Client: The target is an NAD(P)H-binding protein from Companilactobacillus sp.

Target sequence: MSTLMIIASGSSIEEVLIEQILKRTQLKLILYLGNKKMVEKYQDNERITAIDGNVLKTQALTKAMKSADIIFADIHGIDMGAETKSIIVAMDQSRNNRLILLNTSKKTDSLNESIHLLNRFGIDHTEIQPQLTSNQAEGLKATSSDVVADQVIQLISE

Starting minibinder: MIVSKEEYKKELNRLFKKIESYEDIYKFLSKYANDDVKKILKKMSKKKLELLVFFLEGLINEYEDEEKVDIDELFKDLDKKIKER

Co-folded model of the target and the binder:
């Protein structure tokens, strides 16, 4: 049984992702969240290990990451460079190499710098860019949450 | 030695962006190292040494509520990590 680690901000995107993974897969989850309320929400689910943690605390991140097989990260903090460096160190020390990176940031230059660092250190990464469809032509509203969940589950299933 | 956390983080970033050679990164990491740690560092690749700089930045980030860090304690923790490998 594989384990997905979610390094998250506690947004509705991650909530939808968690629920879809629990519903549609048999994966175990490690939730690495900087939000105590979100940790409490999931602490009673035996498939979920919820941790109130800071992505910049590299040693704690590494410890949590040792049980994971695939890493999903939502990086959009004030210092995306520091977050990326912390994730790279943790992945190296935990012997993880597969990263799914959520790209919702309007900070395109910061994201490109993060991708450059990931490439420099040989991390196998895939970026998910939520797509919003036009409401006027197709009549379908595809939320970022629905698109992300489908894409992550597709990537994990491969 | 007690230094400003934010100023030392800036120094680490300058080090990483300016390093062109193995020797520069080695000299930085080995500044306070004993002979045993120096021998281990000499066997590491440039990329491994760069990861140690990122690790050191991570140790500094553990000082959430402080404006200053003790470099001697940071390098003690770094040396401990180096020896575990």
């Amino acid at each position: 049984m594989s384990t997905l680690m979610i390094i998250a901000s506690g947004s509705s995107i991650e909530e939808v992702l968690i629920e879809q993974i629990l519903k549609r897969t048999q994966l175990k989850l490690i939730l690495y969240l900087g939000n105590k309320k979100m940790v409490e929400k999931y602490q009673d689910n035996e498939r979920i290990t919820a941790i109130d943690g800071n992505v910049l605390k590299t040693q704690a991140l590494t410890k949590a990451m040792k049980s994971a097989d695939i890493i999903f990260a939502d990086i959009h903090g004030i210092d995306m460079g520091a977050e990326t460096k912390s994730i790279i160190v943790a992945m190296d020390q935990s012997r993880n190499n597969r990263l799914i990176l959520l790209n919702t940031s309007k900070k395109t230059d910061s994201l490109n710098e993060s991708i450059h660092l990931l490439n420099r250190f040989g991390i196998d990464h895939t970026e998910i860019q939520p797509q919003l469809t036009s409401n006027q032509a197709e009549g379908l509203k595809a939320t970022s949450s629905d698109v992300v969940a489908d894409q992550v589950i597709q990537l994990i299933s491969e | 030695m007690i230094v400003s956390k934010e100023e030392y983080k800036k120094e680490l970033n300058r080090l990483f962006k300016k390093i062109e050679s193995y020797e520069d990164i080695y000299k930085f990491l080995s500044k306070y190292a004993n002979d045993d740690v120096k021998k281990i560092l000499k066997k590491m690749s440039k990329k491994k040494l760069e990861l140690l700089v990122f690790f050191l930045e991570g140790l500094i980030n553990e000082y959430e509520d402080e404006e200053k860090v003790d470099i001697d304690e940071l390098f003690k923790d770094l040396d401990k990590k180096i020896k575990e490998r």

Consultant: All structures and binding changes here are computed predictions, not measurements.

Client: The first step is Lys27 to Asn, in binder helix 2, with no steady target contact. Does it gain or lose affinity?

Consultant: Neither; predicted affinity is about the same. Asn also makes no lasting contact, and the start remains the working design.

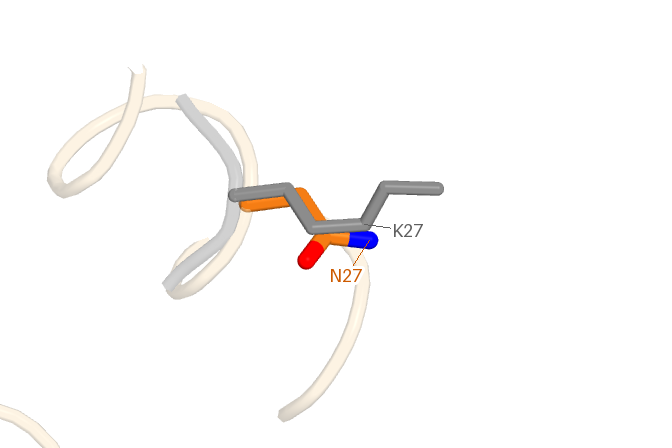
Lys27 to Asn, old side chain gray and new orange, with no target residue (otherwise blue) close enough to draw. In every panel, a dashed line is a polar contact in that particular model; the discussion ignores those that don't recur across predictions.

Client: In helix 4, Leu51 touches target Asp92 and Phe121, and Asn61 touches target Leu56; in helix 5, Lys81 meets target Gln93. Which binds more tightly, the working design or Leu51 to Ile, Asn61 to Arg and Lys81 to Phe together?

Consultant: The variant, as modelled, so all three carry forward. Ile51 adds target Ile88 and Val89, Arg61 shifts to Ala82, and Phe81 covers Val89 and Gln93. Better hydrophobic burial may outweigh lost contacts, including helix 1's with target Lys85 and Leu117, but no single mutation can take the credit.

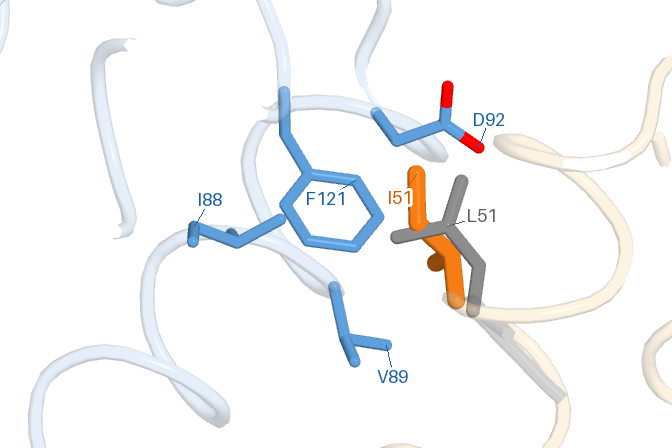
Leu51 to Ile, with target Ile88, Val89, Asp92 and Phe121.

Client: Predict the consequence of Leu52 to Arg, at a helix 4 position with no steady target partner.

Consultant: Probably stronger engagement, and it joins the working design. Arg52 forms a salt bridge with target Asp92 and a hydrogen bond to Gln93, while binder Arg85 gains contacts with target Asp92 and Arg95. The long, positive side chain likely reaches polar partners that leucine cannot use.

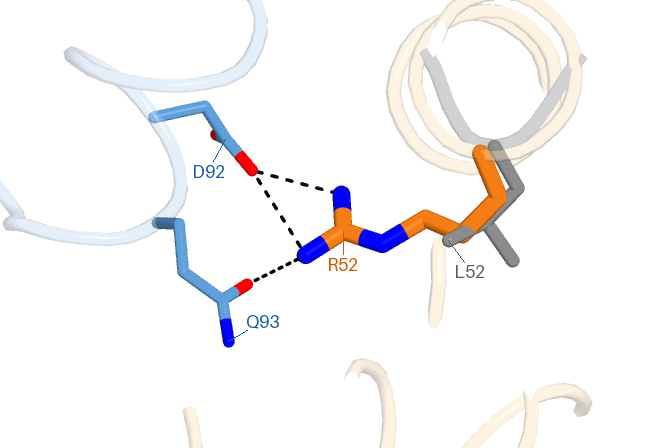
Leu52 to Arg, with target Asp92 and Gln93.

Client: Along helix 4, Lys47 touches target Phe121 and the Arg120 backbone, Phe55 target Gln59 and Val89, and Glu62 target Lys57. Are Lys47 to Trp, Phe55 to Thr and Glu62 to Tyr worth it?

Consultant: Probably not; binding is predicted to fall sharply. The binder cannot be placed reliably, so contacts cannot explain the loss.

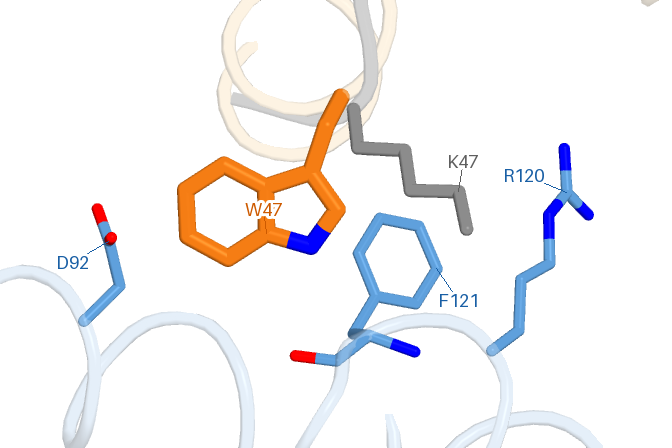
Lys47 to Trp, with target Asp92, Arg120 and Phe121.

Client: Phe54 in helix 4 rests against target Lys85 and Phe121, and loop residue Glu64 pairs with target Lys57. Does binding rise after Phe54 to Met and Glu64 to Ala?

Consultant: No, predicted binding falls steeply, with no dependable arrangement of the complex. Flexible methionine may fit poorly, or removing the salt bridge may hurt; the effects aren't separated.

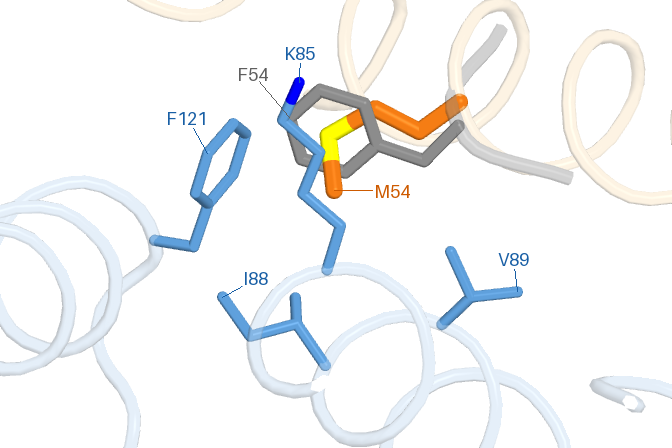
Phe54 to Met, with target Lys85, Ile88, Val89 and Phe121.

Client: The binder's terminal Arg85 bridges to target Asp92 and touches Gln93 and Arg95. Does Arg85 to Gln gain or lose affinity alongside Phe55 to Gln and Glu64 to Met, at the contacts already described?

Consultant: It loses predicted affinity. Gln85 only grazes the target, Met64 gives up the salt bridge, and Gln55 keeps target Val89 while hydrogen bonding to Gln93. Losing charge pairs and an aromatic ring plausibly costs more than that bond returns.

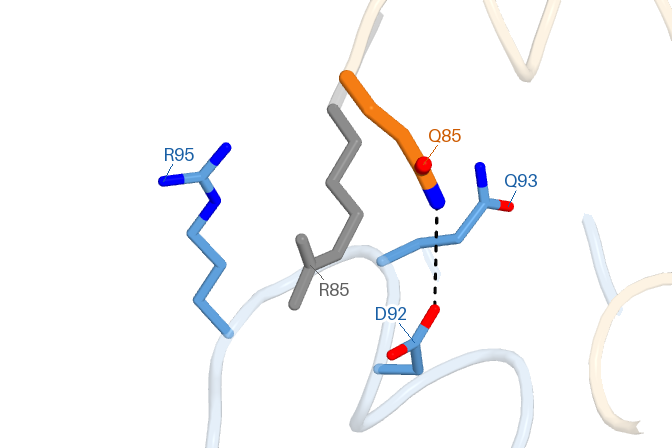
Arg85 to Gln, with target Asp92, Gln93 and Arg95.

Client: Binder Lys47 and Phe54 both lean on target Phe121. Compare Lys47 to Arg plus Phe54 to Asp with the working design: which binds more tightly?

Consultant: The working design, by a wide predicted margin. The variant has no trustworthy placement. Burying a carboxylate against a hydrophobic patch is a likely penalty, though Arg47 may contribute.

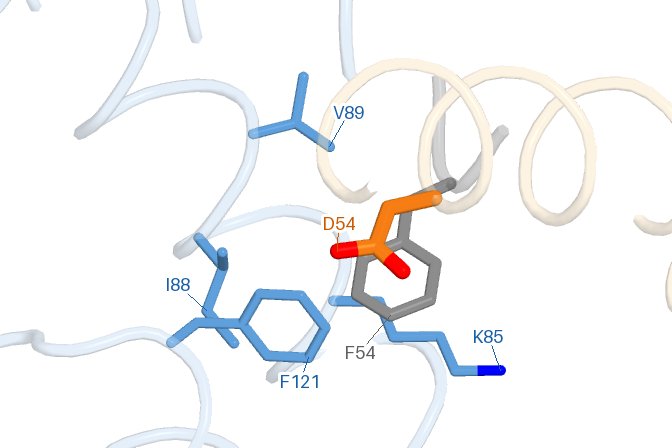
Phe54 to Asp, laid onto the earlier design's pose, with target Lys85, Ile88, Val89 and Phe121.

Client: Glu50 in helix 4 pairs with target Arg120 and touches Phe121. Predict the consequence of Glu50 to Val with Phe55 to Leu and Arg85 to Met, replacing partners of target Val89 and Asp92 respectively.

Consultant: Probably much weaker engagement. Val50 keeps target Phe121, Leu55 meets Thr58 and Val89, and Met85 retains only Gln93. Nonpolar contact apparently cannot replace the salt bridges, and the missing ring may matter too.

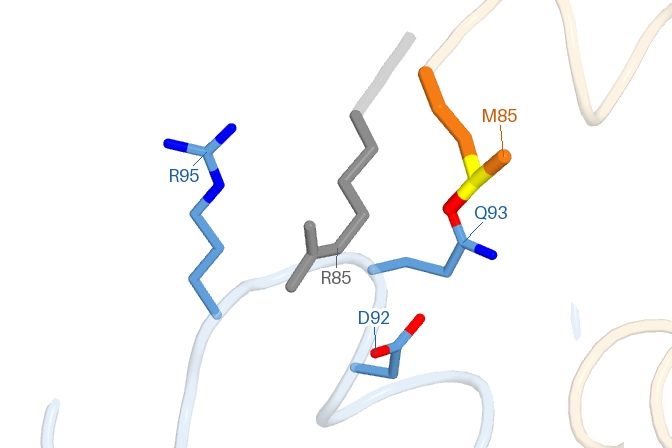
Arg85 to Met, with target Asp92, Gln93 and Arg95.

Client: I'm thinking about Phe54 to Leu with Glu57 to Gln, both in helix 4. Phe54 touches target Lys85 and Phe121, and Glu57 forms a salt bridge with that lysine. Worth it?

Consultant: Probably, yes. A gain is predicted, and both carry forward. Leu54 keeps those partners and adds target Val89, Gln57 hydrogen bonds to Lys85, and binder Phe16 gains target Lys85, Leu117 and Arg120. Branched leucine may fit better than phenylalanine, methionine or aspartate, though its effect isn't isolated. Binder Glu64 loses its salt bridge, suggesting that pair is dispensable.

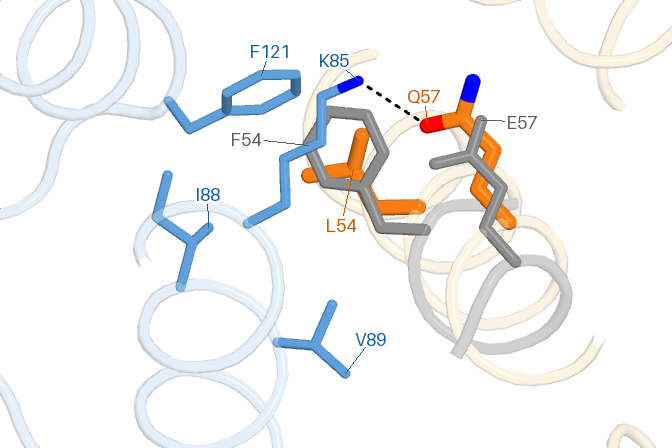
Phe54 to Leu and Glu57 to Gln, with target Lys85, Ile88, Val89 and Phe121.

Client: Binder Phe81 now spans target Gln59, Thr62, Val89 and Gln93. Determine whether binding rises after Phe81 to Val.

Consultant: No, it is predicted to fall. Val81 reaches only target Gln93, and binder Arg52 loses its hydrogen bond there. Valine seems too short to cover this surface.

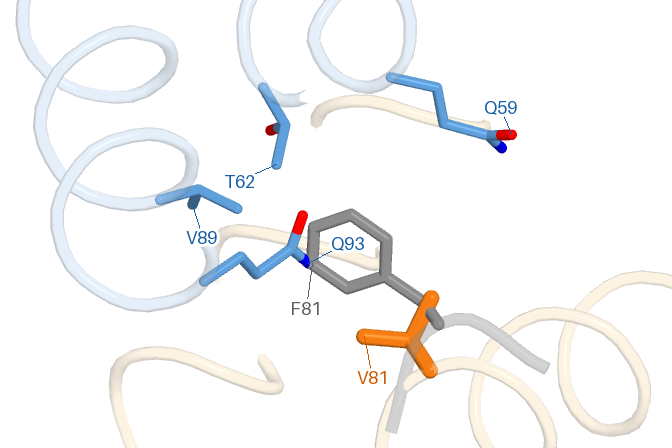
Phe81 to Val, with target Gln59, Thr62, Val89 and Gln93.

Client: Lys17 in helix 1 and Gly58 in helix 4 lack steady target contacts. Does Lys17 to Asn with Gly58 to Met gain or lose affinity?

Consultant: Neither; computed affinity hardly moves, so the working design stands. Asn17 stays unengaged, while Met58 lies against target Leu56, Ala82, Lys85 and Ser86. The contacts don't explain why this extra packing brings no gain.

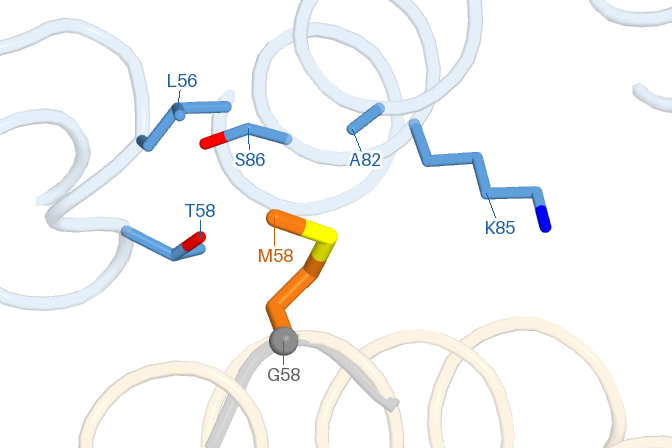
Gly58 to Met, with target Leu56, Thr58, Ala82, Lys85 and Ser86.

Client: Take Ser4 to Lys in strand 1, Tyr22 to Arg in helix 2 and Asn34 to Ser in a loop, all off the interface. Which binds more tightly, this or the working design?

Consultant: Neither; they look equivalent in the predictions, presumably because the new residues also miss the target. None is kept.

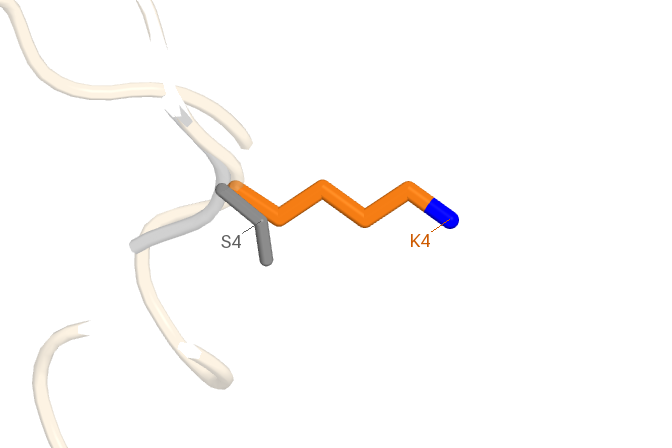
Ser4 to Lys, with no target residue near enough to draw.

Client: Predict the consequence of Glu50 to Asp, Phe81 to Ile and Arg85 to Lys, where the current residues hold target Arg120, Val89 and Asp92 respectively, among others.

Consultant: Probably far weaker engagement. Asp50 touches target Phe121 but loses the salt bridge, and Ile81 and Lys85 have no steady partners. Charge and hydrophobicity are preserved, so reach and shape likely matter, though the blame can't be divided.

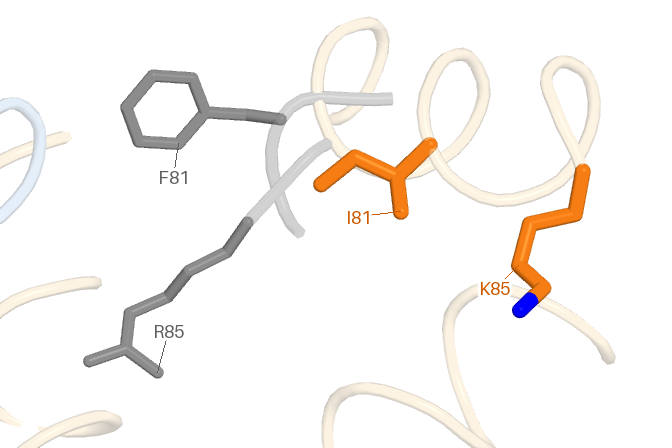
Arg85 to Lys and Phe81 to Ile, the old binder laid onto the new pose, with no target residue close enough to draw.

Client: Is Ile25 to Val worth it? That helix 2 position has no regular target contact.

Consultant: Not for binding; no change is expected. Valine likewise stays off the interface, and Ile25 remains.

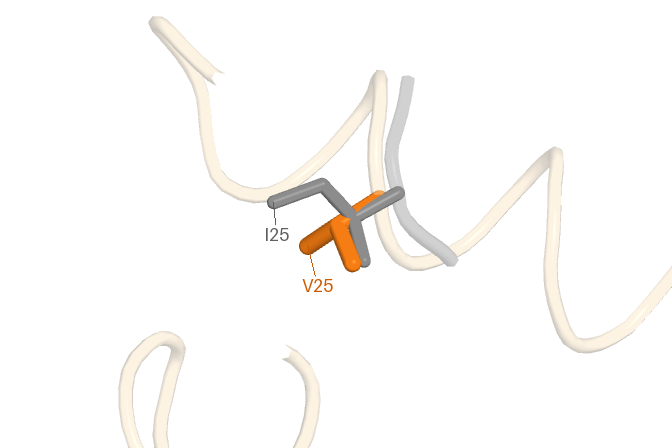
Ile25 to Val, with no target residue within drawing range.

Client: Binder Phe55 covers target Gln59 and Val89, while binder Arg61 touches target Ala82 near the similarly charged Lys85. Does binding rise after Phe55 to Val and Arg61 to Lys?

Consultant: No, modelled binding drops greatly. Val55 keeps only target Val89, and Lys61 disengages. Binder Ile51 also loses target Ile88 and Val89, and binder Arg52 its salt bridge, suggesting that the smaller side chains unsettle the helix's fit.

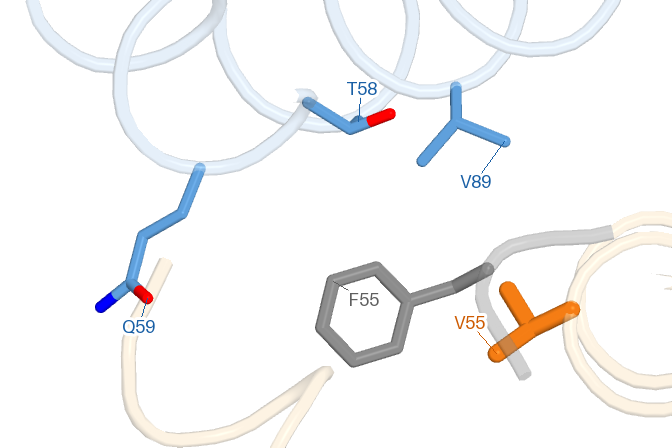
Phe55 to Val, with target Thr58, Gln59 and Val89.

Client: Val3 in strand 1 has no steady target partner. Tell me whether Val3 to Ile gains or loses affinity.

Consultant: Neither; predicted affinity is essentially unchanged, so it isn't kept. Ile3 also sits off the interface, and a new salt bridge from binder Glu62 to target Lys57 brings no evident benefit.

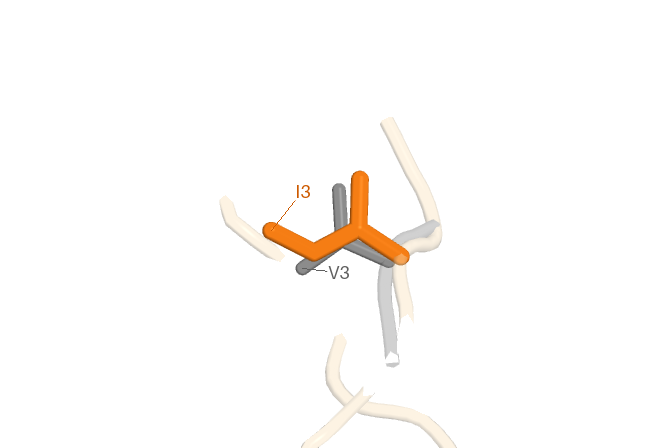
Val3 to Ile, with no target residue close enough to show.

Client: Which design is best overall?

Consultant: The one carrying Leu51 to Ile, Leu52 to Arg, Phe54 to Leu, Glu57 to Gln, Asn61 to Arg and Lys81 to Phe. It is predicted to bind far better than the start, with a confidently modelled interface.

Final sequence: MIVSKEEYKKELNRLFKKIESYEDIYKFLSKYANDDVKKILKKMSKKKLEIRVLFLQGLIREYEDEEKVDIDELFKDLDKFIKER

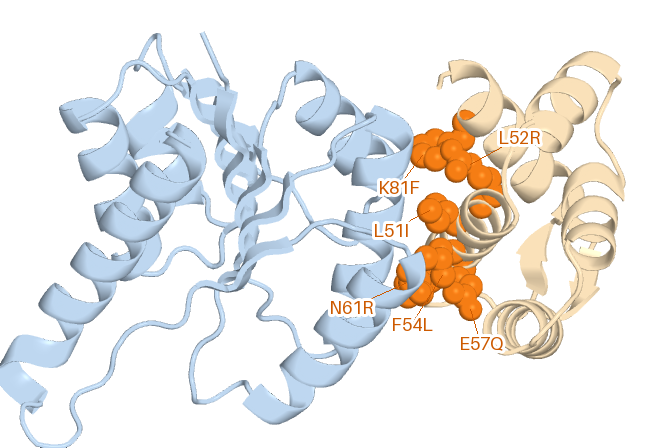
The final complex, target pale blue and binder pale orange, with side chains that differ from the start as orange spheres.

Client: What does this target want from a binder?

Consultant: The predictions favor hydrophobic cover over target Ile88, Val89 and Phe121, supplied by branched Ile51 and Leu54 and aromatic Phe16, Phe55 and Phe81. Around that patch they favor long polar side chains: binder Glu50 for target Arg120, binder Arg52 and Arg85 for target Asp92 and Gln93, and binder Gln57 for target Lys85. Only Arg52 and Phe81 are supported by single mutations; the rest is inferred from grouped changes and contacts.

They disfavor shrinking binder position 81 and, within grouped changes, removing the ring at 55, putting charge at 54, or shortening or neutralizing 50 and 85. Mutations away from the interface offer no predicted gain, and extra contacts alone don't guarantee one.